Antibody substitutions against a VapC family toxin

The target is a type II toxin-antitoxin system VapC family toxin from a Marinimicrobia bacterium: MTPLFLDTSYLIDYLKGKTLSNKDEIVSAVRQKIVYYNGIVLTELLSGVQTQKRQKQIMKMLSGLTYLPIKYEDYKQAGLFRNSLFKKGFSMSTPDALIAAHVKHFPLKLITRDKFFIKAGDLLGIEVEIPVE

The starting antibody Fv, numbered sequentially along its heavy (H:) and light (L:) chains: VH: EVQLQQSGVELVRAGSSVKMSCKASGYTFTRDRMNWVKQRPGQGLEWIGYNYPNVDYITYNEKFKGKTTLTVDKSSNTAYMQLRSLTSEDSAVYFCARDVFVLGSRSLAYWGQGTTLTVSS VL: DIQMTQIPSSLSASLGDRVSISCRASQDINKFLNWYQQKPDGTIKLLIYFASNLHSGVPSRFSGSGSGTDYSLTISNLEQEDIATYFCQQNDGGTLTFGGGTKLEIK

Predicted complex (target, then binder):
Amino acid sequence: MTPLFLDTSYLIDYLKGKTLSNKDEIVSAVRQKIVYYNGIVLTELLSGVQTQKRQKQIMKMLSGLTYLPIKYEDYKQAGLFRNSLFKKGFSMSTPDALIAAHVKHFPLKLITRDKFFIKAGDLLGIEVEIPVE
Amino acid sequence: EVQLQQSGVELVRAGSSVKMSCKASGYTFTRDRMNWVKQRPGQGLEWIGYNYPNVDYITYNEKFKGKTTLTVDKSSNTAYMQLRSLTSEDSAVYFCARDVFVLGSRSLAYWGQGTTLTVSS
Amino acid sequence: DIQMTQIPSSLSASLGDRVSISCRASQDINKFLNWYQQKPDGTIKLLIYFASNLHSGVPSRFSGSGSGTDYSLTISNLEQEDIATYFCQQNDGGTLTFGGGTKLEIK
Repeated sequence: MTPLFLDTSYLIDYLKGKTLSNKDEIVSAVRQKIVYYNGIVLTELLSGVQTQKRQKQIMKMLSGLTYLPIKYEDYKQAGLFRNSLFKKGFSMSTPDALIAAHVKHFPLKLITRDKFFIKAGDLLGIEVEIPVE
Repeated sequence: EVQLQQSGVELVRAGSSVKMSCKASGYTFTRDRMNWVKQRPGQGLEWIGYNYPNVDYITYNEKFKGKTTLTVDKSSNTAYMQLRSLTSEDSAVYFCARDVFVLGSRSLAYWGQGTTLTVSS
Repeated sequence: DIQMTQIPSSLSASLGDRVSISCRASQDINKFLNWYQQKPDGTIKLLIYFASNLHSGVPSRFSGSGSGTDYSLTISNLEQEDIATYFCQQNDGGTLTFGGGTKLEIK
């Protein structure tokens, strides 16, 4: 089974209680401890909530996943990704580039709800899955 | 095993439209992109575009945007390509192909048998 | 679009020969290059992906190499079943493009 990276858009829908088409894959991967997130995802999740109760809910959910620290080489790779996509007429934010750097490095399969990553993944050679309700 | 079964030979008049099909089996149809490729007699291959059924995402080679429409029927695991305003230039074999991702790269790993289209005046 | 120039357009060789087919891209494609075989009956199969990786079930006499703009497909110990047309294809841009093809015949 390919190790997974869950981004903010996927995790928001999970927290809203949505049942998505890849549920069995996610459950299996969590049991095998091959599901990852990073500090970008953590920051984005926490910045989107107003109560300590919600913050605790996010931290409990993330405690079942494996945190990946962003390192110097990941920052460098993210900068190169942004440069490469810009040359192809495609704009990528720095947060998305740091997610892409982790997904490419190991490698991981990116699980996202954001269709932006379909074309970005094609251009960067990243495996992307967009689960549906 | 993965199989892509395309519809049969088409003989149609210039100016009309045609819709051909590609029925998929042996994998989860909606999770992978379905590509279409044109081959004129004695010529190379031209990529037309793909449909990613899971999220209804379609991309076209710019050359084919006004000529083609890519659709899917998720309930029957079938991809369709419609060609409009047919001319002799549209006479070709048309392939469907499922791409896969391996080792950082996507490739057209599974191909249908092709549908031959002949446009008569 | 990234243009792919494939040389030669046709090739005649004897059984047991080693042959090579060249594919040049109009810009660096970062090894995002595939090779396909089209048999005389029209069926198409993937041979090589990401410049040098053999697709499952493809005989080891096929090999791919290259980087940047220049790539090649090599067939060693040519067999009768290798009669086919061979295409390279780049997958680095938004639009997939193919080489013009190389028709291989056995003398």

Every structure and outcome here is a computed prediction, and no binding has been measured.

1. With the starting design as the template, what does H:Asn54Leu do? Prediction: It underperforms in silico by a wide margin. In CDR-H2, H:Asn54 hydrogen-bonds to the backbone of target Ile130 and rests against Val132. The variant has no reliable docked position, suggesting that this spot suits a polar amide better than a bulkier hydrocarbon.

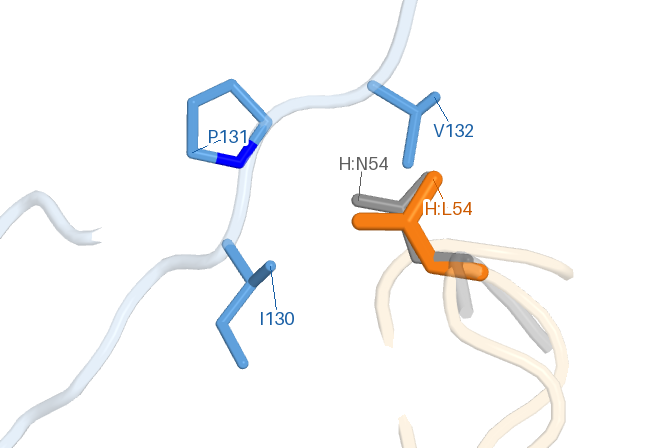
H:Asn54Leu near target Ile130, Pro131 and Val132, with the old side chain gray, the new one orange and the target blue. Only one of the repeated predictions is pictured each time, with dashes for its possible hydrogen bonds; a bond that most other predictions lack is treated as absent in the text.

2. How does H:Gly104Asp fare? Prediction: This variant greatly underperforms the template in silico. H:Gly104, in CDR-H3, only grazes target Lys104 and Gly125. Although aspartate could in principle pair with that lysine, the complex becomes uncertain. The loop may need glycine's small size or backbone freedom.

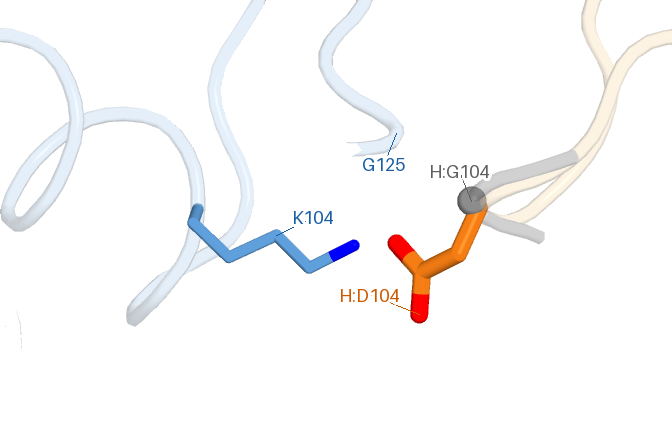
H:Gly104Asp beside target Lys104 and Gly125.

3. What follows from H:Arg33Met + H:Gly104Ser? Prediction: The pair underperforms badly in silico. Methionine cannot keep the salt bridge from H:Arg33, in CDR-H1, to target Asp122, and serine again displaces the CDR-H3 glycine. No dependable binding mode emerges, and either substitution could be responsible.

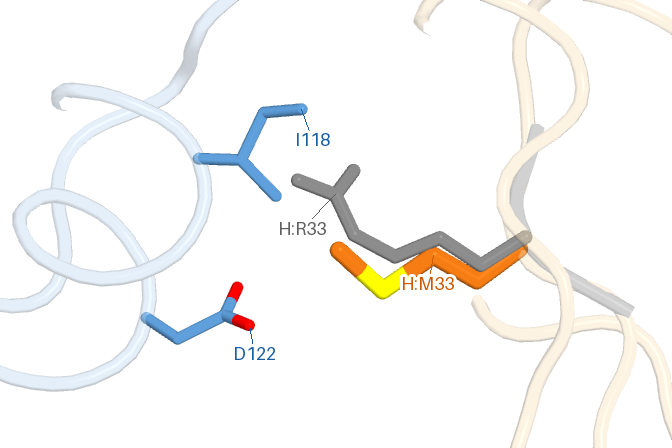
H:Arg33Met near target Ile118 and Asp122, with the variant overlaid on the earlier design's pose.

4. What is the effect of H:Asp99Gly? Prediction: It far outperforms the template in silico and takes its place. Neither residue at this CDR-H3 position steadily touches the target, yet the interface shifts. H:Arg33 leaves target Asp122 for Glu127 and hydrogen-bonds to the Val128 backbone. H:Arg31 settles against target Glu129, and H:Phe101 against Lys109. Hydrogen bonds from H:Asn54 to target Ile130 and from H:Val55 to target Lys115 are lost. The benefit appears indirect: glycine may let the loop reseat, or removing a negative charge may help against an acidic patch.

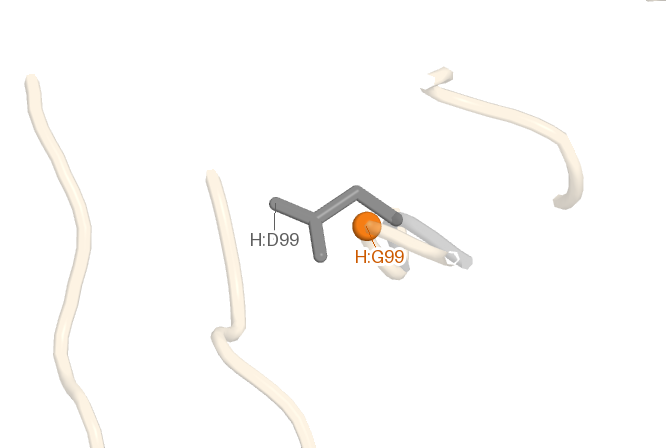
H:Asp99Gly, with the old binder overlaid on the new pose and no target residue near enough to draw.

5. How does H:Gly104Tyr + L:Asp92Trp compare with the new template? Prediction: In silico, it underperforms heavily. The tyrosine leans on target Pro107, which glycine only brushed. In CDR-L3, L:Asp92 held target Lys104 by a salt bridge and a backbone hydrogen bond, whereas tryptophan makes no lasting contact. L:Phe32 also loses that lysine, and the previous trial's H:Arg31 and H:Phe101 packing gains disappear, though the H:Asn54 and H:Val55 hydrogen bonds return. Losing hold of target Lys104 may matter, but the substitutions cannot be judged separately.

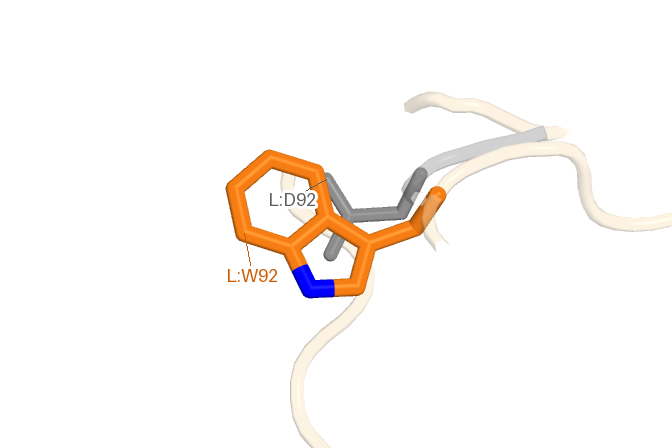
L:Asp92Trp, with the old binder overlaid on the new pose and no target residue within drawing range.

6. What happens with L:Phe32Tyr? Prediction: It roughly matches the template in silico and is not kept. Either ring at this CDR-L1 position lies against target Lys104, so the hydroxyl seems to add little. Packing of H:Arg31 on target Glu129 and H:Phe101 on target Lys109 disappears here too, suggesting that those contacts are dispensable.

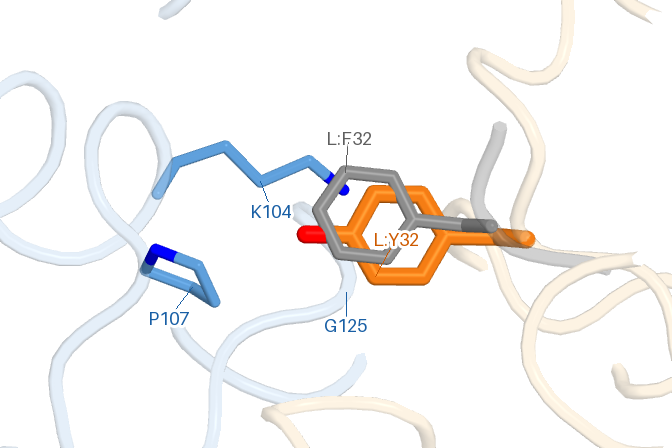
L:Phe32Tyr beside target Lys104, Pro107 and Gly125.

7. Where does H:Arg33Ser leave the design? Prediction: It underperforms sharply in silico, with no trustworthy placement on the target. Serine is neutral and too short to reproduce arginine's salt bridge to target Glu127 or its hydrogen bond to the Val128 backbone. A long, positive side chain is probably needed here.

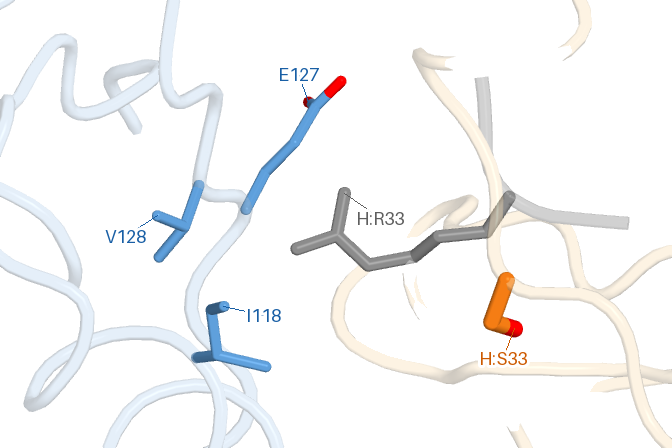
H:Arg33Ser near target Ile118, Glu127 and Val128.

8. What comes of H:Asp32Tyr + L:Asp92Phe? Prediction: The combination underperforms in silico. Position H:32, in CDR-H1, makes no stable target contact before or after. At L:92, phenylalanine lies against target Lys104 but gives up the salt bridge and backbone hydrogen bond. That lysine may prefer a polar partner, although an indirect effect from H:32 remains possible.

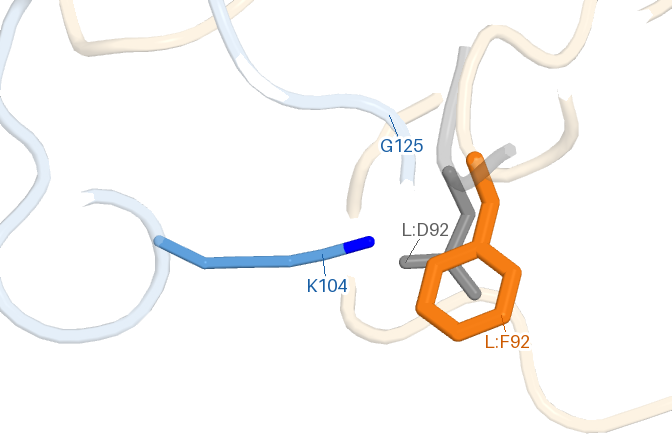
L:Asp92Phe beside target Lys104 and Gly125.

9. How does H:Thr59Lys + H:Phe101Lys perform? Prediction: It underperforms severely in silico, and its docking is uncertain. H:Thr59, in CDR-H2, only skims target Asp122. H:Phe101 nestles among target Thr2, Leu108, Lys109 and Glu127, with a backbone hydrogen bond to Thr2. Lysine there removes a broad hydrophobic ring and brings positive charge near target Lys109, a plausible cost that this pair does not isolate.

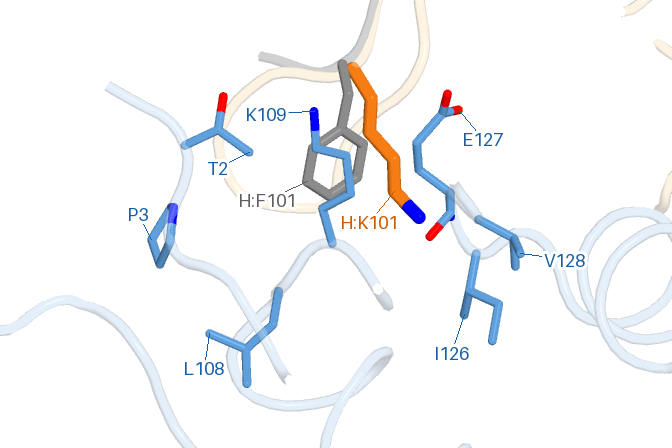
H:Phe101Lys among target Thr2, Leu108, Lys109 and Glu127, with the variant overlaid on the earlier design's pose.

10. What does H:Asn54Leu + H:Val102Arg produce? Prediction: The result is a variant that underperforms by a large margin in silico. Leucine touches target Val132 as asparagine did, and neither residue at H:102, in CDR-H3, engages the target steadily. The packing lost elsewhere was also lost harmlessly in trial 6, so the contacts do not explain the drop. Leucine is a suspect given trial 1, but arginine may contribute.

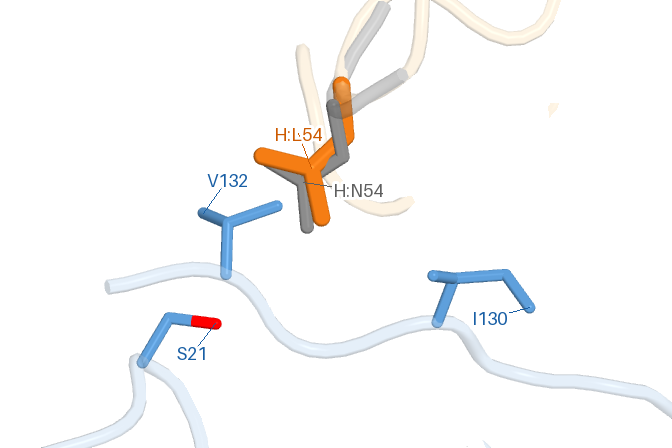
H:Asn54Leu near target Ser21, Ile130 and Val132.

11. What about H:Thr59Lys alone? Prediction: It underperforms the template in silico. Like threonine, lysine makes only glancing contact with target Asp122, so a nearby opposite charge does not guarantee a salt bridge. The contacts leave this decline unexplained. It is milder than in trial 9, suggesting that H:Phe101Lys added to the loss there.

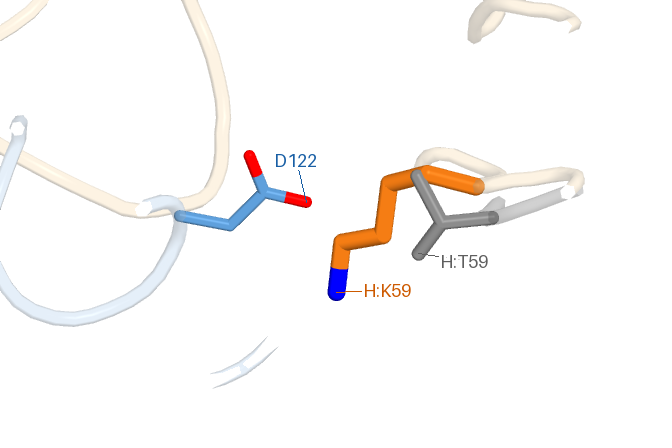
H:Thr59Lys near target Asp122.

12. How does the design respond to H:Arg31Trp + H:Arg33Leu? Prediction: It underperforms steeply in silico and cannot be placed with confidence. H:Arg31 formed salt bridges with target Glu25 and Glu129, despite the nearby positive Lys109, while H:Arg33 paired with Glu127. Hydrophobic replacements would leave this acidic patch without its CDR-H1 partners, though each one's share of the loss is unknown.

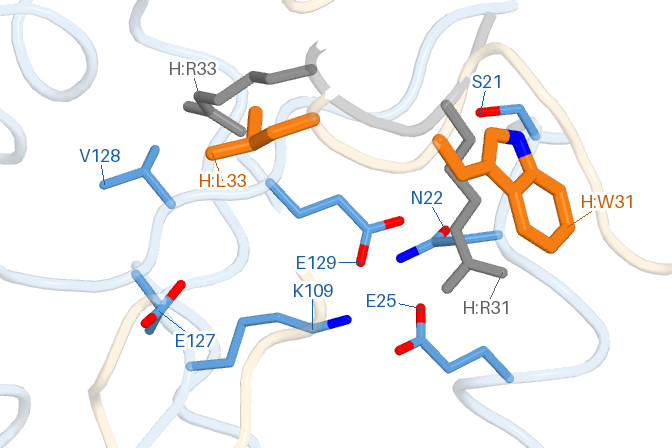
H:Arg31Trp + H:Arg33Leu near target Glu25, Lys109, Glu127 and Glu129.

13. What results from H:Arg33Lys + L:Asp92Asn? Prediction: This pair outperforms the template in silico, and both substitutions are carried forward. Lysine keeps the salt bridge to target Glu127 but not the hydrogen bond to Val128. Asparagine retains the backbone hydrogen bond to target Lys104 and replaces the salt bridge with a side-chain hydrogen bond. New packing joins H:Tyr57 to target Lys119, H:Arg106 to Gly125, and L:Phe32 to Pro107. Keeping the key polar links while fitting more closely may explain the gain, which cannot be credited to either substitution alone.

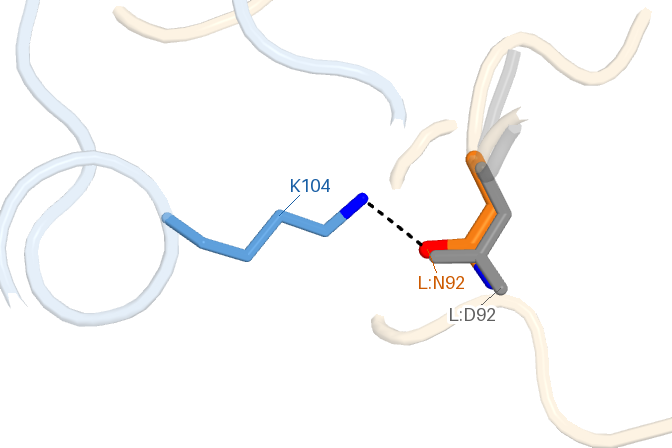
L:Asp92Asn beside target Lys104.

14. On this template, what does H:Tyr52Val do? Prediction: In silico, the variant greatly underperforms. In CDR-H2, H:Tyr52 rests on target Ile118 and hydrogen-bonds to the Ile130 backbone. Valine keeps no steady contact, probably because it lacks both the ring's reach and the hydroxyl.

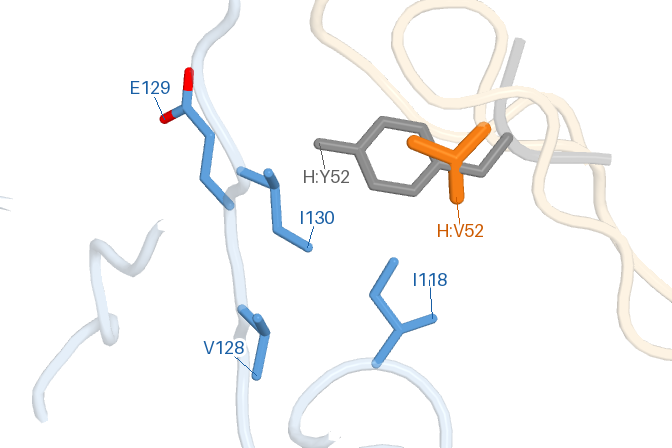
H:Tyr52Val near target Ile118, Val128, Glu129 and Ile130.

15. How does L:Gly94Ala compare? Prediction: It underperforms in silico. The backbone of L:Gly94, in CDR-L3, hydrogen-bonds to the backbones of target Asp122 and Leu123. Alanine trades those bonds for packing against Leu123, while H:Tyr57 gains a hydrogen bond to target Asp122. Even a methyl group may prevent the close backbone approach.

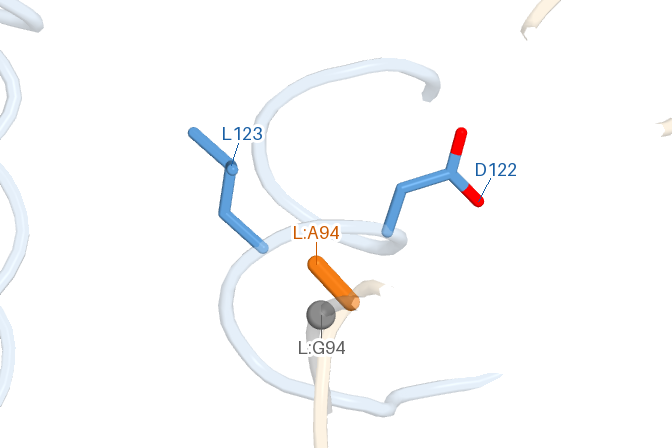
L:Gly94Ala beside target Asp122 and Leu123.

The best design comes from trial 13 and carries H:Arg33Lys + H:Asp99Gly + L:Asp92Asn. It far outperforms the starting design in silico, with a confidently predicted interface.

Its sequence is: VH: EVQLQQSGVELVRAGSSVKMSCKASGYTFTRDKMNWVKQRPGQGLEWIGYNYPNVDYITYNEKFKGKTTLTVDKSSNTAYMQLRSLTSEDSAVYFCARGVFVLGSRSLAYWGQGTTLTVSS VL: DIQMTQIPSSLSASLGDRVSISCRASQDINKFLNWYQQKPDGTIKLLIYFASNLHSGVPSRFSGSGSGTDYSLTISNLEQEDIATYFCQQNNGGTLTFGGGTKLEIK

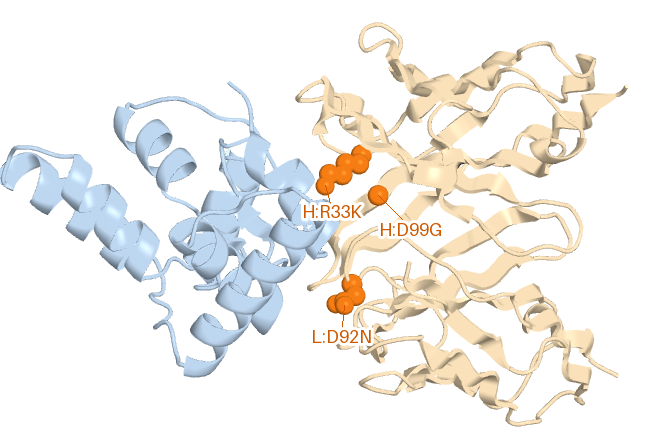
The final complex, with the target pale blue, the binder pale orange and side chains that differ from the start as orange spheres.

What does this target want from a binder? The predictions favor positive side chains facing its acidic residues: H:Arg31 at Glu25 and Glu129, H:Lys33 at Glu127, and H:Arg106 at Asp122. Aromatic rings supply much of the packing, with H:Tyr52 and H:Tyr57 on target Ile118, H:Phe101 by Leu108 and Lys109, and L:Phe32 and L:Phe50 on Pro107. H:Tyr50 hydrogen-bonds to target Asp122, and H:Val55 covers Ile118 and Ile130. Of these, H:31, H:33, H:52, H:101 and L:32 were the positions varied. Small polar residues suit H:54 and L:92, where asparagines meet the target's Ile130 backbone and Lys104, respectively.

Glycine is favored at H:99, H:104 and L:94, whether or not it touches the target. The predictions argue against a neutral residue at H:33, a short one at H:52, leucine at H:54 and lysine at H:59. Less certainly, because these were tried only in pairs, they also disfavor aromatics at L:92 and replacing H:Arg31 or H:Phe101.